# Reading the interface of a minibinder for a GNAT acetyltransferase

The target is a GNAT family acetyltransferase from Flavobacterium, possibly one domain of the full protein. Its binding site consists mostly of loops, flanked by strand and helix residues.

Target sequence: MPVIAKFIVANEENAYKVSEMANTYYTTSKQKDTEKENTVSAFLNKANSFTTEWLMTFDVTGEDEDRVEEPLALLVLISANLPKEAEGGKPLYIERTIPSVNDEANQKLLNRAFEIAAQRKHDVVWAEVKPADTAMANFYKELGFRESGKRDEALLFKKAL

Starting binder, a helical design of 92 residues: SAFERNLEGIKDAFEKKLREFIEEFADDETELYKYVKKEMKKYLKFLKDLLKLARAGKIPEEDEEKVMKEVDERQKKVYKLYVKFMKEAEKR

Predicted structure:
Amino acid sequence: MPVIAKFIVANEENAYKVSEMANTYYTTSKQKDTEKENTVSAFLNKANSFTTEWLMTFDVTGEDEDRVEEPLALLVLISANLPKEAEGGKPLYIERTIPSVNDEANQKLLNRAFEIAAQRKHDVVWAEVKPADTAMANFYKELGFRESGKRDEALLFKKAL
Amino acid sequence: SAFERNLEGIKDAFEKKLREFIEEFADDETELYKYVKKEMKKYLKFLKDLLKLARAGKIPEEDEEKVMKEVDERQKKVYKLYVKFMKEAEKR
């Protein structure tokens, strides 16, 4: 079945979906200490702008009136008010990725983010990763990111474009 | 400067969203669409004018925080209108 990637609007309905995805991922990956960052309110407060964008992959089944789009993976892009450590001429920042067990969905998500970065003429993409999330760190490394900094409790990965 | 790069990032992200909004709803003739588009265009003009001043060195460093707060407040207002419209459009 096809996997698609698209921006979703940061409204309450979508924040519910994103919160459930995050809680599921961080619970199963034993990162439960992030629980306060994964509430509906927390997501809405961070996304209440045009410069914080939600990119999501979906598994699409059915057609027309039977079409169902099941959320798979999420990526949060930030294009302004970046941490000072995210250096570059025109940096783009991945605040976090909530992966799916569906590897295709994760790959399409990041590839779409790179397409967006190219369209907007960004020279570098940064990604923030919790130190405990070694799977996400390895995923970024496979996609050409390199560990290039730290801020507070996070590792910063960098991919030059 | 970091202030100028930040302001440019805000302007570029918003301009792309406005272009996509206009393209997606090119055939929409509702008053709500016209109002939201008008408010979004006003915000874009505000951002462009500010970026021009920043590039010319005409925004004192001590004013940068106040300017960014104004940018954020205006963005929040326009964003709420945009989200409201998008929700109504889905019902159509």

The site includes the target's N48–T51 and S79–L82 loops, a loop bearing K90, and nearby E53 and R120. All structures here are computer models, and all binding outcomes are predictions drawn from them, not measurements. Each mutant is built on the running best and compared with it.

## 1. N6→Q

What happens when binder N6, in helix 1, is lengthened to glutamine?

Prediction: The swap is expected to hurt. N6 lies against target N81 and hydrogen-bonds to its backbone and side chain. The mutant cannot be placed reliably, so it is only an inference that the longer amide overshoots those partners.

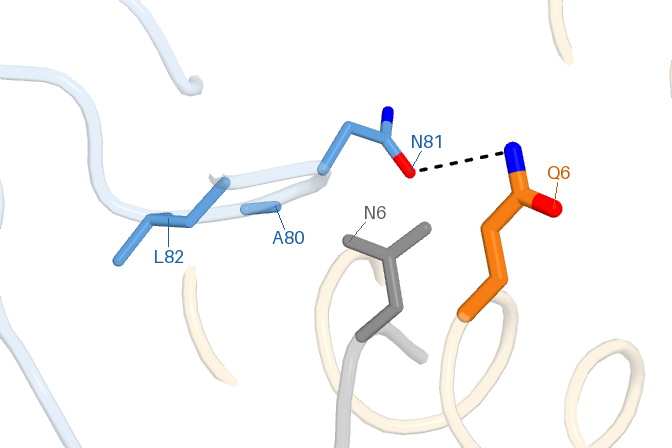
The N6→Q swap beside target A80, N81 and L82, with the old side chain gray, the new one orange and target residues blue. Here and below, any dashes link polar atoms that lie close in one sampled model; a bond that most other predictions lack is treated as absent in the text.

## 2. Q75→L

How does leucine fare in place of binder Q75, in helix 3?

Prediction: The mutant underperforms in silico. Q75 rests against target S49 and F50 and hydrogen-bonds to the F50 backbone. Leucine cannot form that bond and its branched shape may fit poorly, but the modeled pose is too uncertain to show the cause.

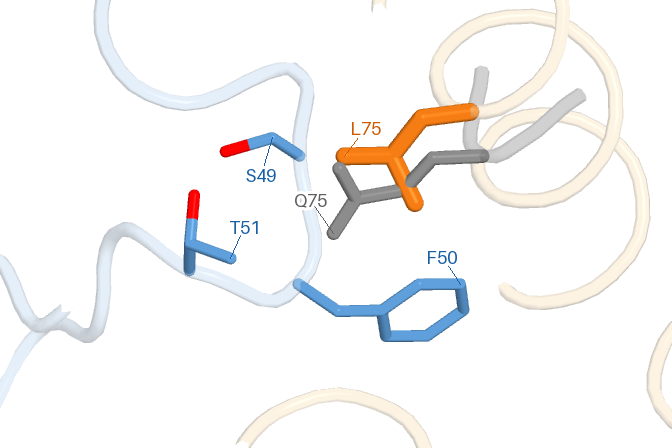
The Q75→L swap with target S49, F50 and T51.

## 3. G9→S

What does serine do at binder G9, in helix 1?

Prediction: Predicted affinity rises. Glycine only grazes target T51, S79 and A80, whereas serine settles against A80, probably filling some empty space. Elsewhere, binder V83 gains contact with target N11. This mutant becomes the running best.

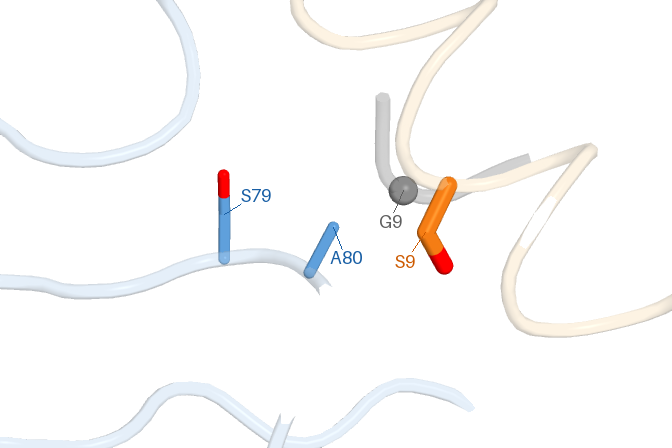
The G9→S swap near target S79 and A80.

## 4. N6→D

What if binder N6 becomes aspartate, similar in size but charged?

Prediction: This is a poorer predicted binder. The hydrogen bonds to target N81 disappear, and D6 only brushes A80 and N81. Aspartate lacks asparagine's side-chain hydrogen-bond donor, which may explain the loss.

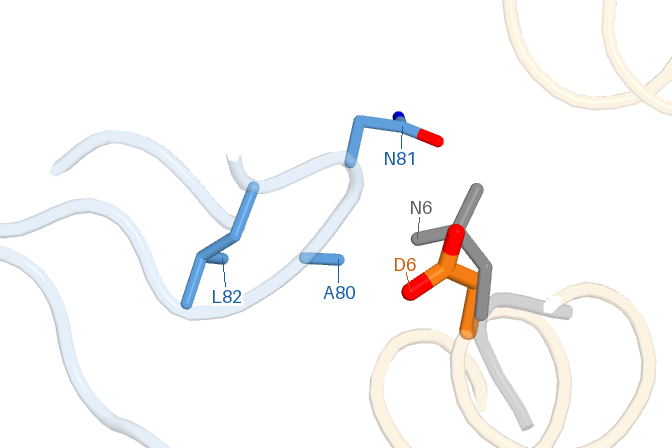
The N6→D swap next to target A80, N81 and L82.

## 5. K80→N

Does replacing binder K80, in helix 3, with asparagine matter?

Prediction: Predicted affinity is essentially unchanged. The lysine has no consistent partner on the target, and asparagine merely skims target N48. The position appears peripheral, and the running best keeps K80.

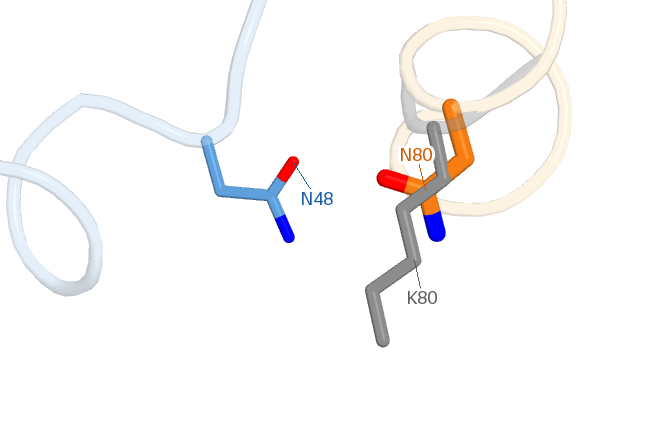
The K80→N swap near target N48.

## 6. Y79→S

What follows from shrinking binder Y79, in helix 3, to serine?

Prediction: The swap is expected to reduce affinity. Tyrosine covers target N48, S49 and F50. Serine still touches F50 and hydrogen-bonds to S49, which binder Y82 now also contacts. However, the N48 contact goes, and binder Q75 loses its S49 contact and its bond to the F50 backbone. New polar bonds apparently cannot replace the larger side chain's packing.

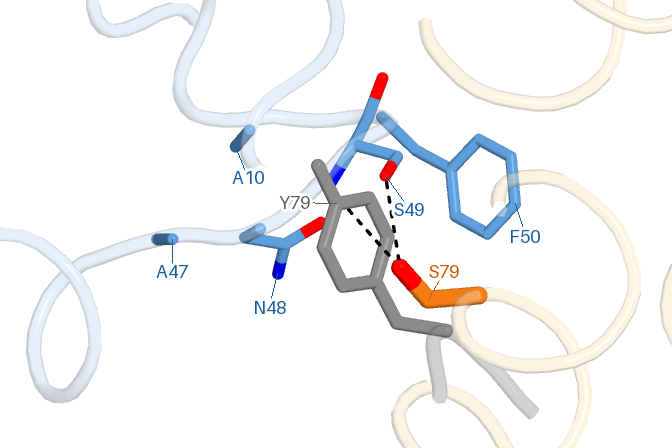
The Y79→S swap with target A10 and A47 through F50.

## 7. N6→L

How does nonpolar leucine compare with binder N6?

Prediction: Predicted affinity falls sharply. No dependable pose emerges, but leucine's side chain cannot reproduce the hydrogen bonds to target N81. Together with the glutamine and aspartate mutants, this suggests that both the length and the amide of asparagine matter.

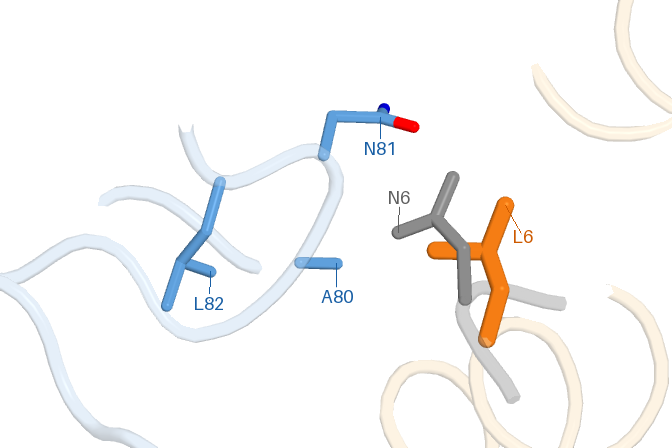
The N6→L swap alongside target A80, N81 and L82.

## 8. K16→D

What is the effect of reversing the charge of binder K16, in helix 1?

Prediction: The mutant outperforms in silico by a wide margin. K16 holds a positive charge against target R120. Aspartate keeps the R120 contact and forms a salt bridge with target K90, while binder E20 gains one with R120. These gains seem to outweigh the costs: binder K17 now sits near R120 and binder E20 near target E53, both like-charged pairs, and binder V83 leaves target N11. This is the new running best.

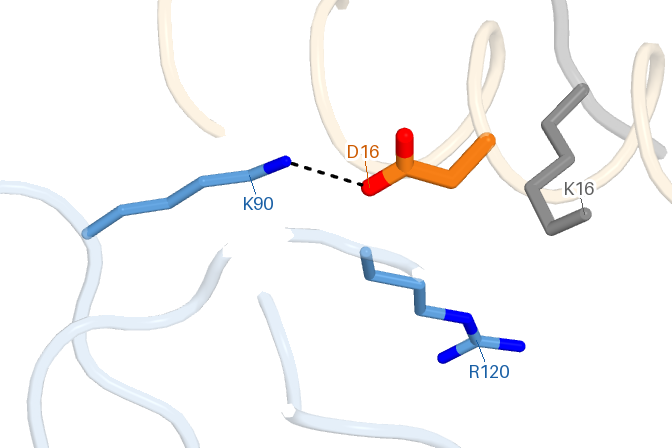
The K16→D swap with target K90 and R120.

## 9. E20→V

What happens with valine at binder E20, in helix 1?

Prediction: The swap is expected to hurt badly. E20 pairs with target R120, whereas valine makes no lasting target contact. Binder D16 also loses its salt bridge to target K90. Those attractions probably matter more than relief from the repulsion between E20 and target E53.

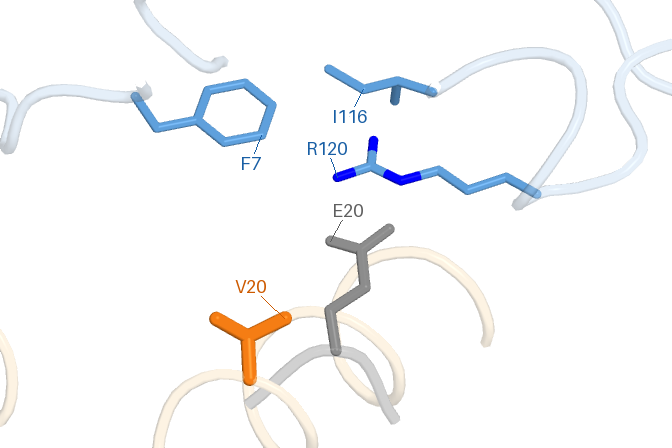
The E20→V swap near target F7, I116 and R120.

## 10. Q75→F

How does an aromatic ring fare at binder Q75?

Prediction: Predicted affinity falls. Phenylalanine still lies against target S49 and F50, and binder A13 picks up target T51, but the bond to the F50 backbone is gone. The rigid ring may fit this loop too poorly to compensate.

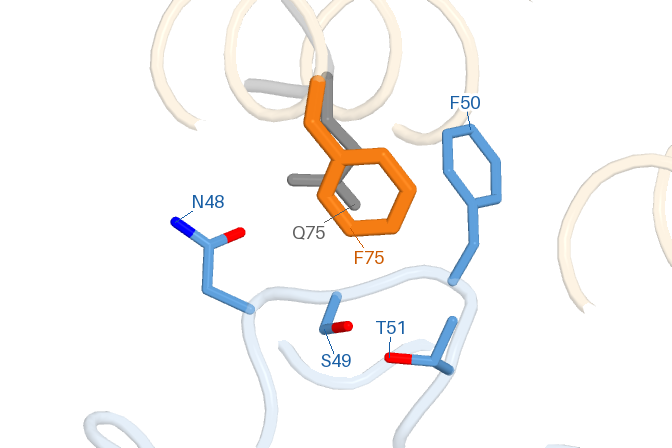
The Q75→F swap with target N48 through T51.

## 11. E20→Q

What if binder E20 keeps its shape but loses its charge?

Prediction: The mutant is a poorer predicted binder. Glutamine gives up the salt bridge to target R120 and leans on target F7. Other contacts rearrange: binder D16 switches from target K90 to R120, binder D12 pairs with K90, binder I10 meets target T51, and binder K17 moves clear of R120. The decline is smaller than with valine, but both results point to the value of a negative charge here.

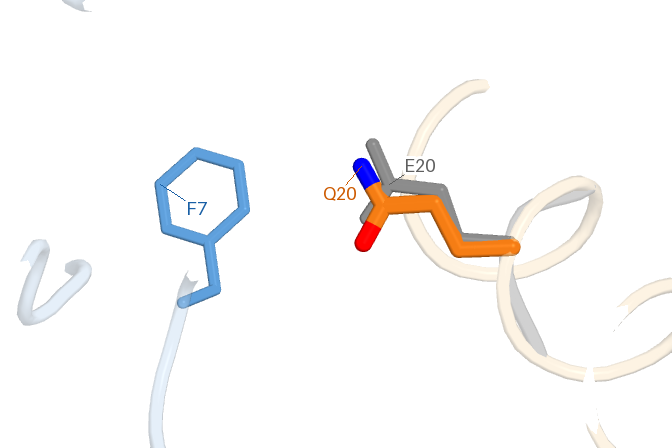
The E20→Q swap near target F7, with the old binder superimposed on the new pose.

## 12. S9→F

What does the much larger phenylalanine do at binder S9?

Prediction: The swap is expected to enhance affinity. Serine reaches only target A80, while the ring also meets L82 and P91, a nonpolar patch that plausibly suits it. Binder R5 gains a hydrogen bond to the target G88 backbone, and binder D12 comes to rest against target K90. The mutant takes over as the running best.

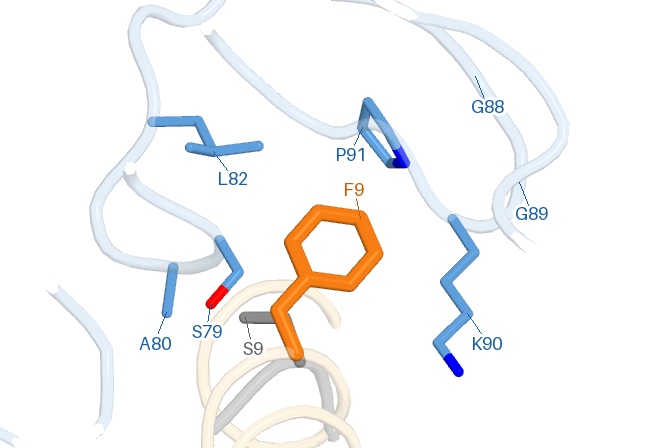
The S9→F swap among target S79, A80, L82 and G88 through P91.

## 13. Y79→L

How does leucine compare with binder Y79?

Prediction: The two perform about equally in silico. Leucine preserves the contacts with target N48, S49 and F50, and binder K17 adds packing against target E53. Given the serine result, hydrophobic bulk seems more important than aromaticity. The running best retains tyrosine.

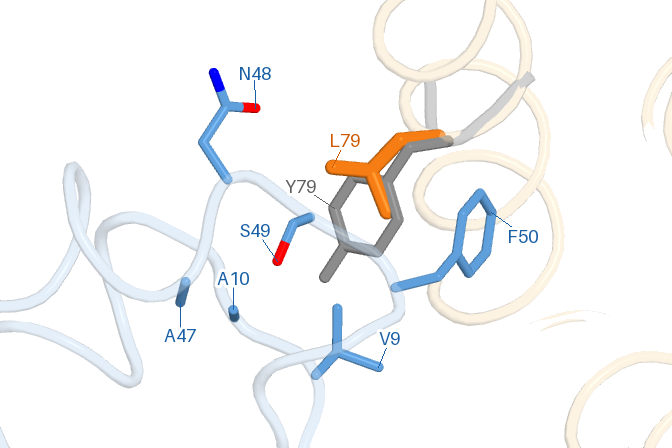
The Y79→L swap with target V9, A10 and A47 through F50.

## 14. Q75→M

What happens when binder Q75 becomes methionine?

Prediction: Predicted affinity holds about level. Methionine loses the bond to the target F50 backbone but contacts S49, F50 and now T51, so that bond is not indispensable. A flexible, unbranched chain may follow the loop better than leucine or phenylalanine, although those were tested in earlier designs. Q75 stays.

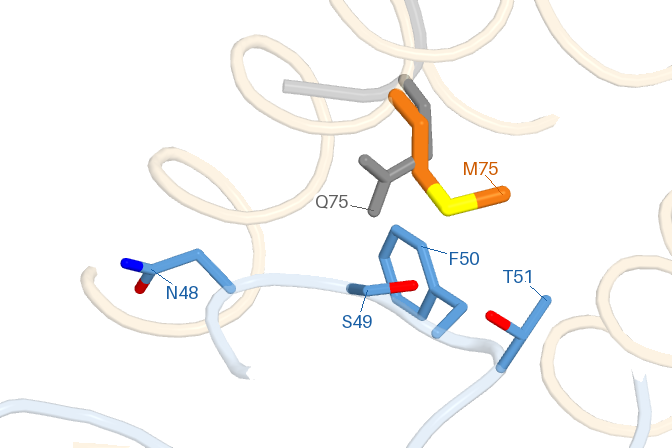
The Q75→M swap beside target N48 through T51.

## 15. R5→V

What is the effect of valine at binder R5, in helix 1?

Prediction: The swap is expected to make little difference. Arginine hydrogen-bonds to the target G88 backbone, while valine has no stable contact. That bond apparently contributes little, and the running best is unchanged.

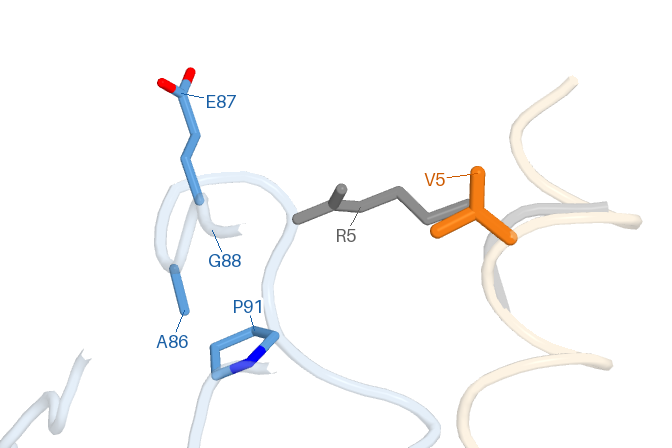
The R5→V swap near target A86, E87, G88 and P91.

## What does this target want from a binder?

The overall best is mutant 12, which carries G9→F/K16→D relative to the start. It is a far better predicted binder than the starting design, with a confidently modeled interface.

Final sequence: SAFERNLEFIKDAFEDKLREFIEEFADDETELYKYVKKEMKKYLKFLKDLLKLARAGKIPEEDEEKVMKEVDERQKKVYKLYVKFMKEAEKR

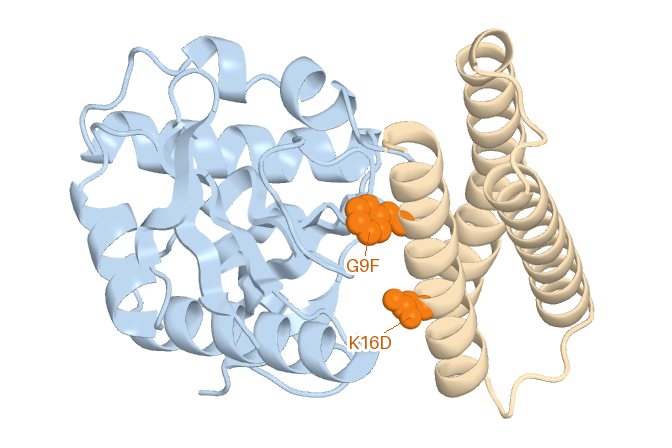
The whole final complex, with the target pale blue, the binder pale orange and side chains that differ from the start as orange spheres.

On binder helix 1, the predictions favor asparagine at 6 to hydrogen-bond with target N81, and phenylalanine at 9 to cover target A80, L82 and P91. They also favor acidic side chains at binder 16 and 20, facing target K90 and R120.

Target F50 is surrounded by binder F14, K17, M40, Q75, V78, Y79 and Y82, of which only 75 and 79 were varied. The models prefer a flexible, unbranched glutamine or methionine at 75 and a bulky tyrosine or leucine at 79. Binder positions 5 and 80 tolerate the swaps tried.

The predictions argue against replacing binder N6, keeping a positive charge at 16, neutralizing 20, placing leucine or phenylalanine at 75, or trading the bulk at 79 for a small polar side chain.